Student: A tryptophan stands out on a helix of our target, the PCI domain of COP9 signalosome complex subunit 9 from Eremothecium gossypii. The target sequence is: EVLHAVLDPKAVHFKQFWLSSVDRDESELLEVLCFGNYGDLNAIQSCEEWKDAIESKLRTLTLLGLCEVPSELEYDQAMASCCIPDDVILEQRMVELQAQVHFQLDSVGRRIKVLR

The starting antibody Fv is: VH: DVQLQESGPSLVKPSQTLSLTCSVTGDSDSLAFLSWIRKFPGNRLEYMGYVFRSGRTFYNPSLKSRISITRDTSKNQYYLDLNSVTTEDTATYYCANYNASYWGQGTLVTVSA VL: DIVLTQSPATLSVTPGNSVSLSCRASQSVNAFVHWYQQKSHESPRLLIKYASTLVSGIPSRFRGRGRGTRFRLSINSVETEDFGMYFCQQGYNSPKTFGGGTKLEIK

The two are predicted to dock like this:
């Protein structure tokens, strides 16, 4: 079920769910998860009761998107781009992404080195 | 990759409906929501609205009930209708994909008597 | 609606020099600002997403920074192909809005 995938902190691949979805509300939610911005949540009214979980997933997917290419990300910029409130949460989200992204965390220097 | 192409008339008279088509080709990402954006003389851009794969739409309130964005899944085409146009609707009209990373070439529509 | 104010409206520069373009939001948009380039007779091209993330294929001389209400796009060592219009856009709140643009032109 899509809700189980939204709640699973390791689940980041929603495009196949989106392509196969037949329920209108589920399809629109998946479309925002795959392609949308935070502001697009206001276009899908049926998801109010899961708002916190959906916002959390969108923040993780945005962070994954920042890691598409090798780079070095400052914690403050990654946190701002993803609406992540503190270093501990940022680092937890990066650990949850370790199956998809190769990276090094510098907790003292507050940088993420995206490798491949 | 996604490719987008706008088509429609280049001249529309005031009070008529401006109707444009966006033809979309590409991978499965081309099925995602599609946006219409216009650029006025003087380089001002306005985000007009978008339509989900489901057909649900979101419109800029500045366009109120004048705007309609629809899609035809069998043709992979998206349509913009803007009713009751005035000369202030003269602009270059673009369709763009969900994150506006791909834009059509744009089509200039002049509203003139 | 969130108003994005870009400055300067026009920026004249000699190739090889560096520039910084400003975009100010009327209220916080966190980091949900994107930057576009539009050259004469071309469609807009996405350069920077989420304030600071360089889009694949865009030269590294482009750099974005900002958070909240103040955003900047920097171009180190401007090249002749960089002249044109630059727009910021926010996707944090509906409706999505664009700044008024900065024209980058040869001095």
């Amino acid at each position: 079920e899509v809700l189980h995938a939204v709640l699973d902190p390791k689940a980041v691949h929603f495009k196949q769910f989106w392509l196969s979805s037949v329920d209108r509300d589920e399809s629109e939610l998946l479309e925002v998860l795959c392609f949308g911005n935070y502001g697009d949540l206001n276009a899908i009214q049926s998801c109010e009761e899961w708002k916190d979980a959906i916002e959390s997933k969108l923040r993780t997917l945005t962070l994954l998107g920042l890691c598409e290419v090798p780079s070095e990300l400052e914690y403050d910029q990654a946190m701002a781009s993803c609406c992540i409130p503190d270093d501990v949460i940022l680092e937890q989200r990066m650990v949850e992404l370790q199956a998809q992204v190769h990276f090094q965390l510098d907790s003292v220097g507050r940088r993420i080195k995206v490798l491949r | 990759d996604v490719q987008l192409q706008e088509s429609g008339p280049s001249l529309v008279k005031p009070s008529q409906t401006l109707s444009l088509t966006c033809s979309v080709t590409g991978d499965s990402d081309s099925l995602a929501f599609l946006s219409w954006i216009r650029k006025f003389p003087g380089n001002r851009l306005e985000y007009m609205g978008y339509v989900f794969r489901s057909g649900r739409t979101f419109y800029n309130p500045s366009l109120k009930s004048r705007i309609s964005i629809t899609r035809d899944t069998s043709k992979n085409q998206y349509y913009l209708d803007l009713n009751s146009v005035t000369t202030e609707d003269t602009a270059t009209y673009y369709c763009a994909n969900y994150n506006a990373s791909y834009w059509g070439q744009g089509t200039l529509v002049t509203v003139s008597a | 609606d969130i108003v994005l104010t870009q400055s300067p409206a026009t920026l004249s520069v000699t190739p090889g020099n560096s520039v910084s373009l400003s975009c100010r939001a009327s209220q916080s948009v966190n980091a949900f600002v994107h930057w576009y380039q539009q050259k004469s007779h071309e469609s807009p091209r996405l350069l920077i997403k989420y304030a600071s993330t360089l889009v694949s294929g865009i030269p590294s001389r482009f750099r974005g920074r900002g958070r909240g209400t103040r955003f900047r796009l920097s171009i180190n060592s401007v090249e002749t192909e960089d002249f044109g219009m630059y727009f910021c856009q926010q996707g944090y709140n509906s409706p999505k809005t664009f700044g008024g643009g900065t024209k980058l032109e040869i001095k």

How does it meet that tryptophan?

Tutor: Heavy-chain loops lie against it, W18, and against F35, while the light chain reaches Y38, L66 and A80. Target residues have no prefix; H: and L: mark the heavy and light chains, each numbered sequentially. All structures and outcomes here are model predictions, untested by experiment.

Student: What do H:Y98F and H:N99R do together?

Tutor: The pair scores above the start and is kept. In CDR-H3, H:Y98 lies against F35 and H:N99 has no lasting contact. Afterwards H:R99 takes over at F35, while H:F98 meets D40. Arginine's reach may help, but neither change can be credited alone.

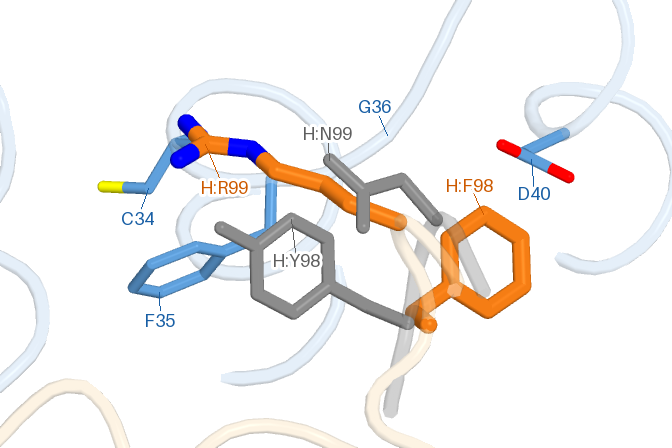
H:Y98F and H:N99R near C34, F35, G36 and D40, with old side chains gray, new ones orange and target residues blue. In every panel, a dashed line is a polar contact in that particular model; some don't hold up in repeat predictions, and the text doesn't count them.

Student: What about H:R99I?

Tutor: It scores far below the best design so far, so arginine stays. With the residue covering F35 replaced, no reliable complex is predicted. Isoleucine's short, branched, nonpolar side chain may be a poor substitute there.

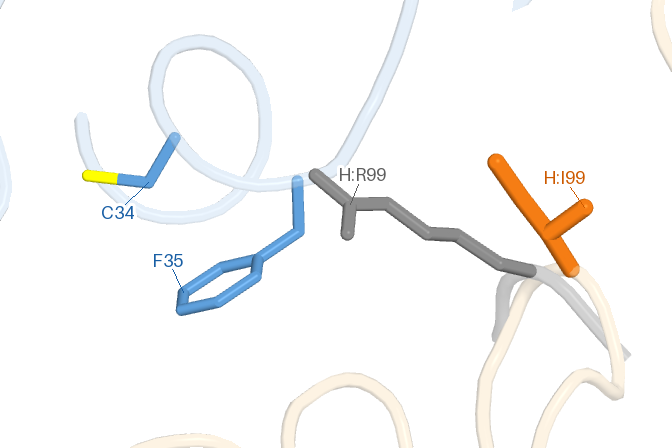
H:R99I beside C34 and F35.

Student: And H:F33G, in CDR-H1?

Tutor: Predicted binding is weaker, and the change is dropped. Glycine keeps the backbone hydrogen bond to E31 but loses the ring's contact with it. Nearby contacts with W18, L19 and V32 also go, suggesting that the ring helps seat the loops.

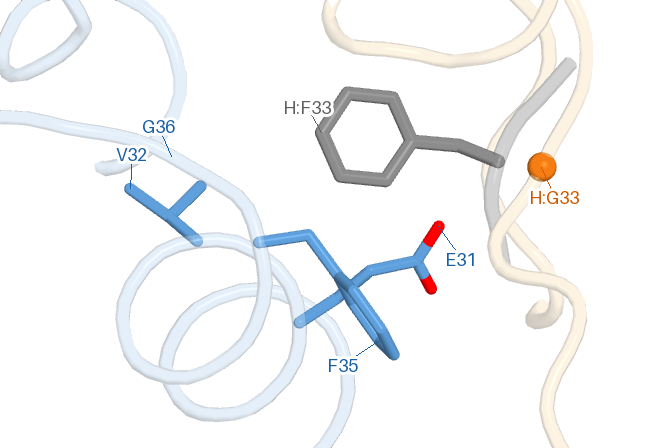
H:F33G with E31, V32, F35 and G36.

Student: Next door, what does H:A32G do?

Tutor: The design scores about level, and alanine stays. Its methyl touches W18 and F35, which glycine only grazes. H:S28 loses its hold on K15 and L19, but H:D29 picks up L19 and trades its K15 salt bridge for a backbone hydrogen bond, perhaps compensating.

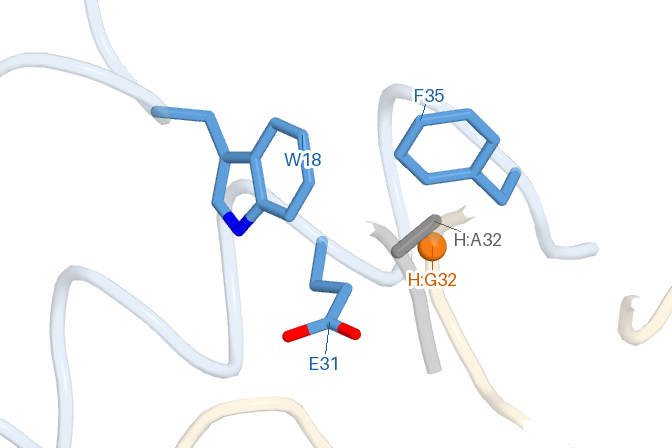
H:A32G among W18, E31 and F35.

Student: How do H:S54I and H:G55L fare in CDR-H2?

Tutor: They score far below the best design so far and are discarded. H:S54 touches R24 and hydrogen-bonds to E28, while H:G55 just brushes R24. The variant has no dependable placement. Two greasy side chains may suit this charged patch poorly, though either could be responsible.

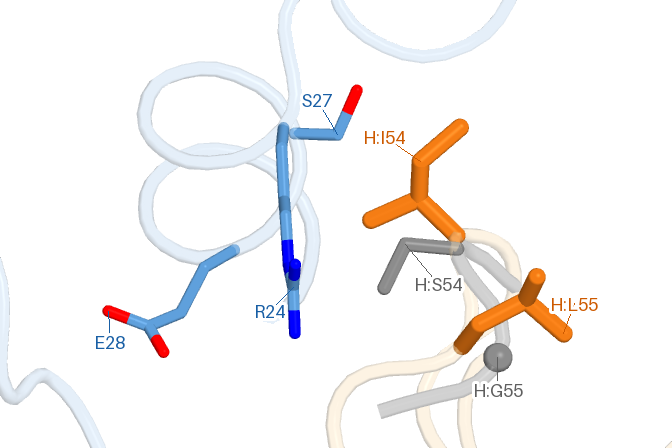
H:S54I and H:G55L by R24, S27 and E28.

Student: What happens with H:R99P?

Tutor: Predicted binding is much weaker, so it is set aside. No convincing complex forms. Proline probably cannot cover F35 as arginine does, and it also constrains the loop's backbone.

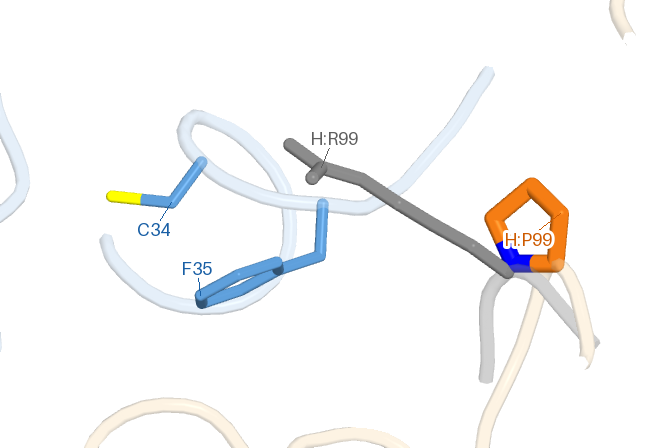
H:R99P near C34 and F35.

Student: Suppose we combine H:S28N and H:R53Y?

Tutor: That scores far below the best design so far and is not kept. H:S28 hydrogen-bonds to K15 and touches L19. H:R53 lies along W18, hydrogen-bonds to its backbone, and uses its own backbone to bond with E31. After the changes the placement is uncertain. Tyrosine may not reproduce arginine's bonding, but the two effects cannot be separated.

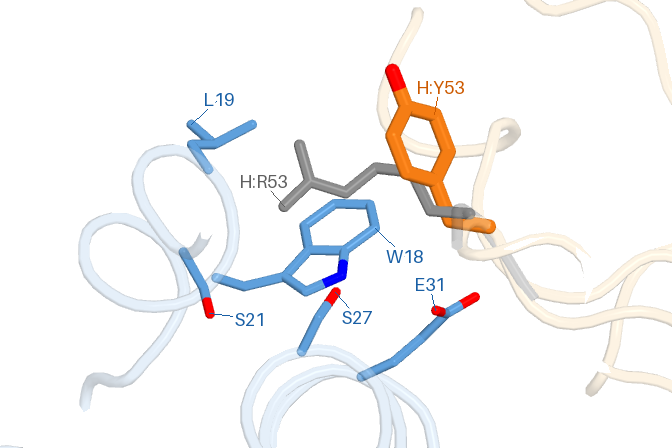
H:R53Y with W18, L19, S21, S27 and E31.

Student: And a ring beside F35, with H:R99F?

Tutor: Predicted binding is again much weaker, with no trustworthy complex, and arginine remains. Three nonpolar replacements now give this result, whereas the original asparagine allows a complex. The position seems to prefer a polar side chain.

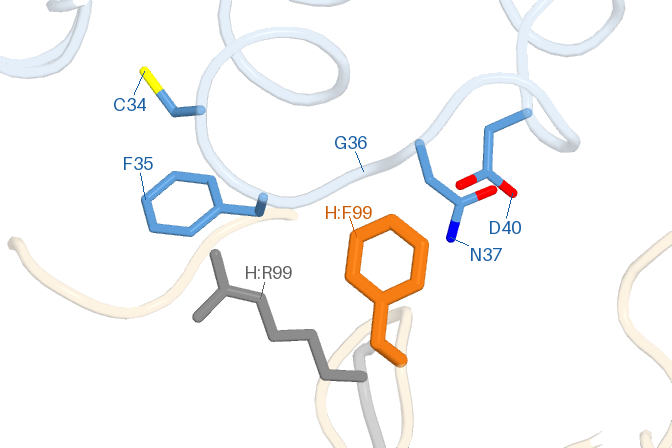
H:R99F by C34, F35, G36, N37 and D40.

Student: What does reversing a charge with H:R56E do?

Tutor: It scores below the best design so far and is dropped. In CDR-H2, H:R56 forms salt bridges with D25 and E28 and hydrogen-bonds to the A43 backbone. Glutamate gains a bridge to R24 but sits near the like charge of E28, and CDR-H1 loses contacts too. This mostly acidic patch appears to favor a positive partner.

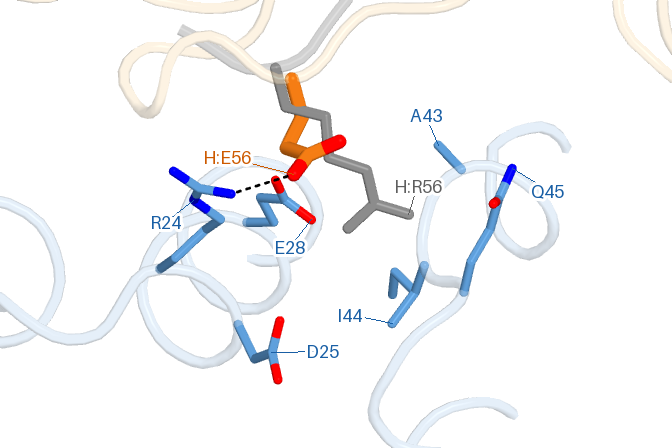
H:R56E among R24, D25, E28, A43, I44 and Q45.

Student: How about H:F33Y?

Tutor: Predicted binding is essentially unchanged, so phenylalanine stays. Tyrosine preserves both contacts with E31, touches G36 and adds a hydrogen bond to D40. That bond may only repay the cost of taking the hydroxyl out of water.

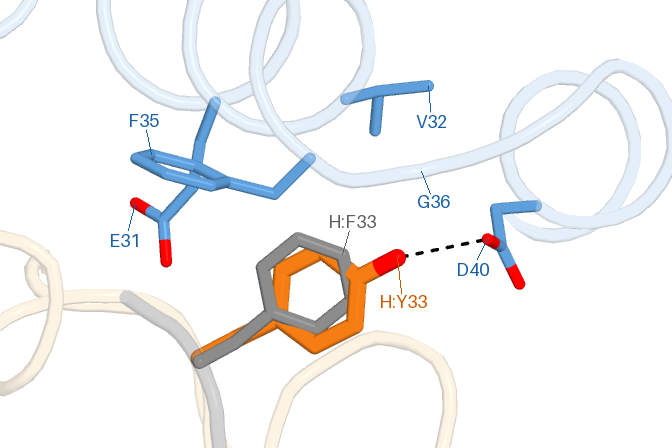
H:F33Y with E31, V32, F35, G36 and D40.

Student: On the light chain, what does L:A31G do?

Tutor: Predicted binding is stronger, and this becomes the best design so far. In CDR-L1, alanine rests on A80 and S81; glycine instead makes a backbone-to-backbone hydrogen bond with A80. L:R67 gains a salt bridge to D76, although H:S28 loses its bond to K15. Removing the methyl probably lets the backbone approach the helix.

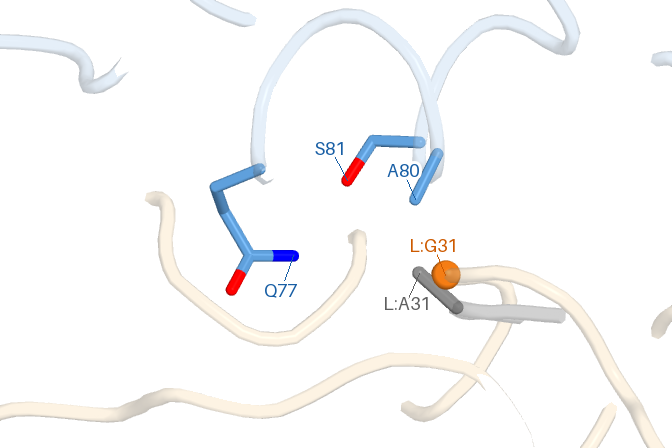
L:A31G beside Q77, A80 and S81.

Student: And L:F32R with L:Y92L?

Tutor: Together they score far below the best design so far and are discarded. L:F32 spans N37, Y38, S81 and C83, while L:Y92 in CDR-L3 skims G39 and C83. The variant cannot be placed with confidence. A charge against Y38 could be costly, but this step does not isolate it.

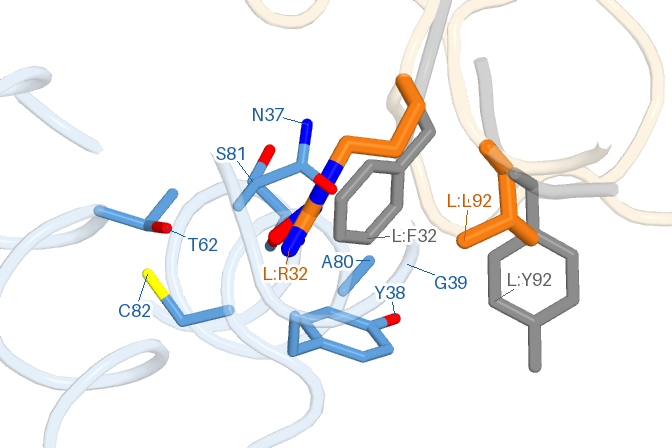
L:F32R and L:Y92L near N37, Y38, G39, T62, A80, S81 and C82.

Student: What comes of H:Y50T and H:S54P?

Tutor: Much weaker predicted binding, so neither is kept. H:Y50 touches A43 and H:S54 hydrogen-bonds to E28, but the variant has no reliable arrangement. Threonine has less reach, and proline lacks the hydroxyl. Both steps replacing H:S54 go badly, though each includes another change.

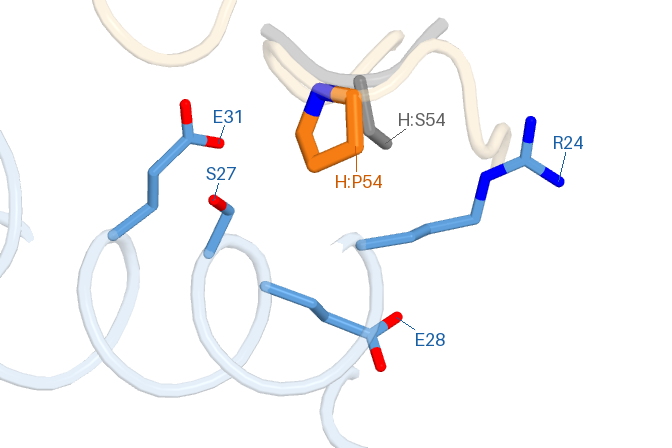
H:S54P by R24, S27, E28 and E31.

Student: What if H:F98Y is paired with L:T53N?

Tutor: The pair scores about the same and is not carried forward. H:F98 now touches F35 and G36, and tyrosine keeps only F35. In CDR-L2, asparagine retains threonine's contact with L66 and adds a hydrogen bond to its backbone. The changes may each be neutral, or may cancel.

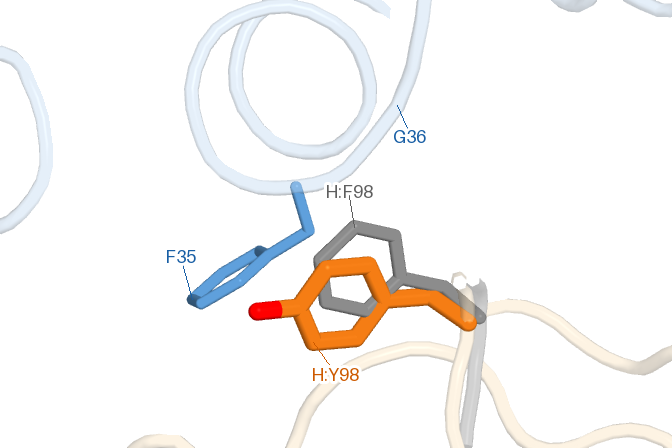
H:F98Y beside F35 and G36.

Student: And L:S52Y, also in CDR-L2?

Tutor: It scores below the best design so far, and serine stays. Serine sits against Q77, whereas tyrosine reaches to L73. Heavy-chain contacts with W18, L19 and F35 disappear, so the larger ring may shift the whole Fv.

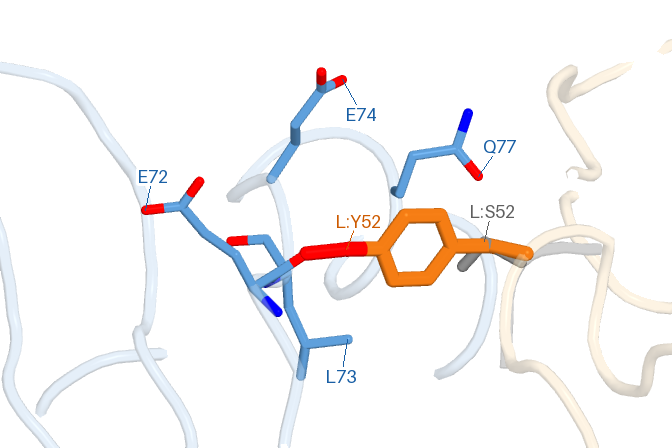
L:S52Y with E72, L73, E74 and Q77.

Student: How does L:G31F do?

Tutor: Predicted binding is much weaker, and glycine is retained. The ring touches A80, S81, C82 and C83, but the backbone bond to A80 goes, as do heavy-chain contacts with W18, F35 and G36. Glycine leads alanine here and phenylalanine trails, suggesting that bulk obstructs a close approach.

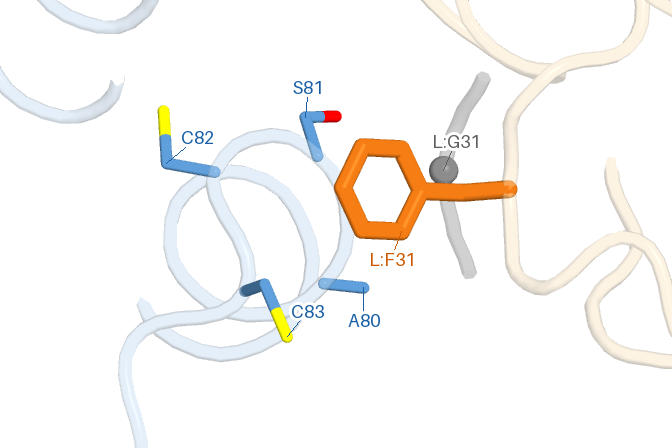
L:G31F against A80, S81, C82 and C83.

Student: What about L:F32I?

Tutor: It scores above the best design so far and is kept. Isoleucine holds on to N37 and Y38 but gives up S81 and C83. L:Y92 settles against G39 and H:S28 regains its K15 bond, while H:F98 leaves F35 and L:R67 loses some contact with D76. A smaller nonpolar group may fit more easily, though these mixed shifts do not clearly explain the gain.

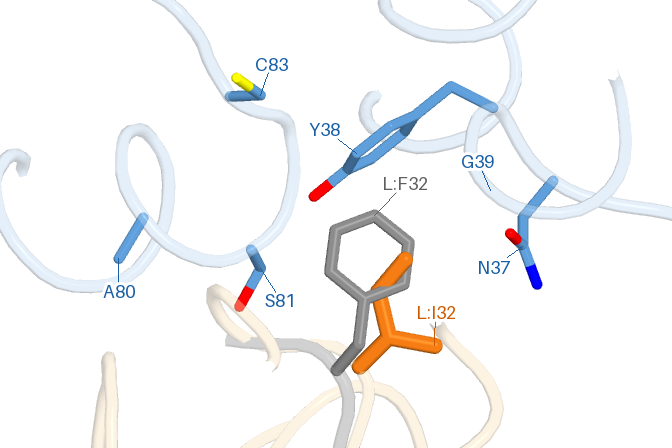
L:F32I among N37, Y38, G39, A80, S81 and C83.

Student: Which design comes out best overall?

Tutor: The one carrying H:Y98F, H:N99R, L:A31G and L:F32I. It scores far above the start, with a confidently modelled interface. Its sequence is: VH: DVQLQESGPSLVKPSQTLSLTCSVTGDSDSLAFLSWIRKFPGNRLEYMGYVFRSGRTFYNPSLKSRISITRDTSKNQYYLDLNSVTTEDTATYYCANFRASYWGQGTLVTVSA VL: DIVLTQSPATLSVTPGNSVSLSCRASQSVNGIVHWYQQKSHESPRLLIKYASTLVSGIPSRFRGRGRGTRFRLSINSVETEDFGMYFCQQGYNSPKTFGGGTKLEIK

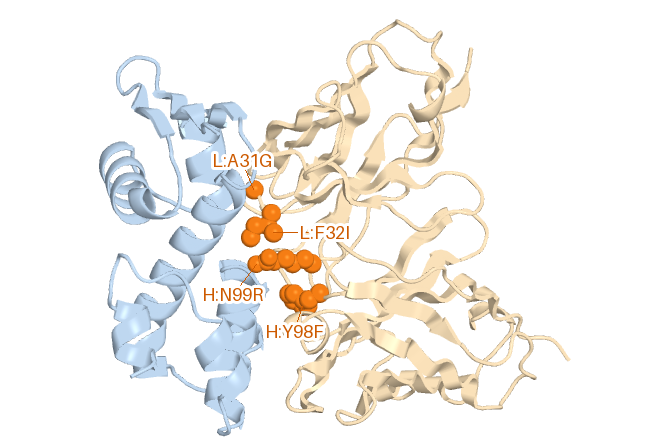
The final complex, with the target pale blue, the binder pale orange and side chains that differ from the start as orange spheres.

Student: So what does this target want from a binder?

Tutor: The predictions favor an aromatic ring at H:33 against E31, and arginine at H:99, which in the final model covers F35 and hydrogen-bonds to the C34 and F35 backbone. They favor a positive H:56 facing E28. H:R53 on W18 and H:S54 at E28 look worth preserving, though they are only changed in pairs.

On the light chain, they favor glycine at L:31 against A80, a small L:52 beside Q77, and a compact nonpolar L:32 on N37 and Y38. Salt bridges to K15, D40, E68 and E74 complete the modelled interface, but their value is not isolated. The predictions disfavor nonpolar residues at H:99, glycine at H:33, a negative charge at H:56, and bulky rings at L:31 or L:52.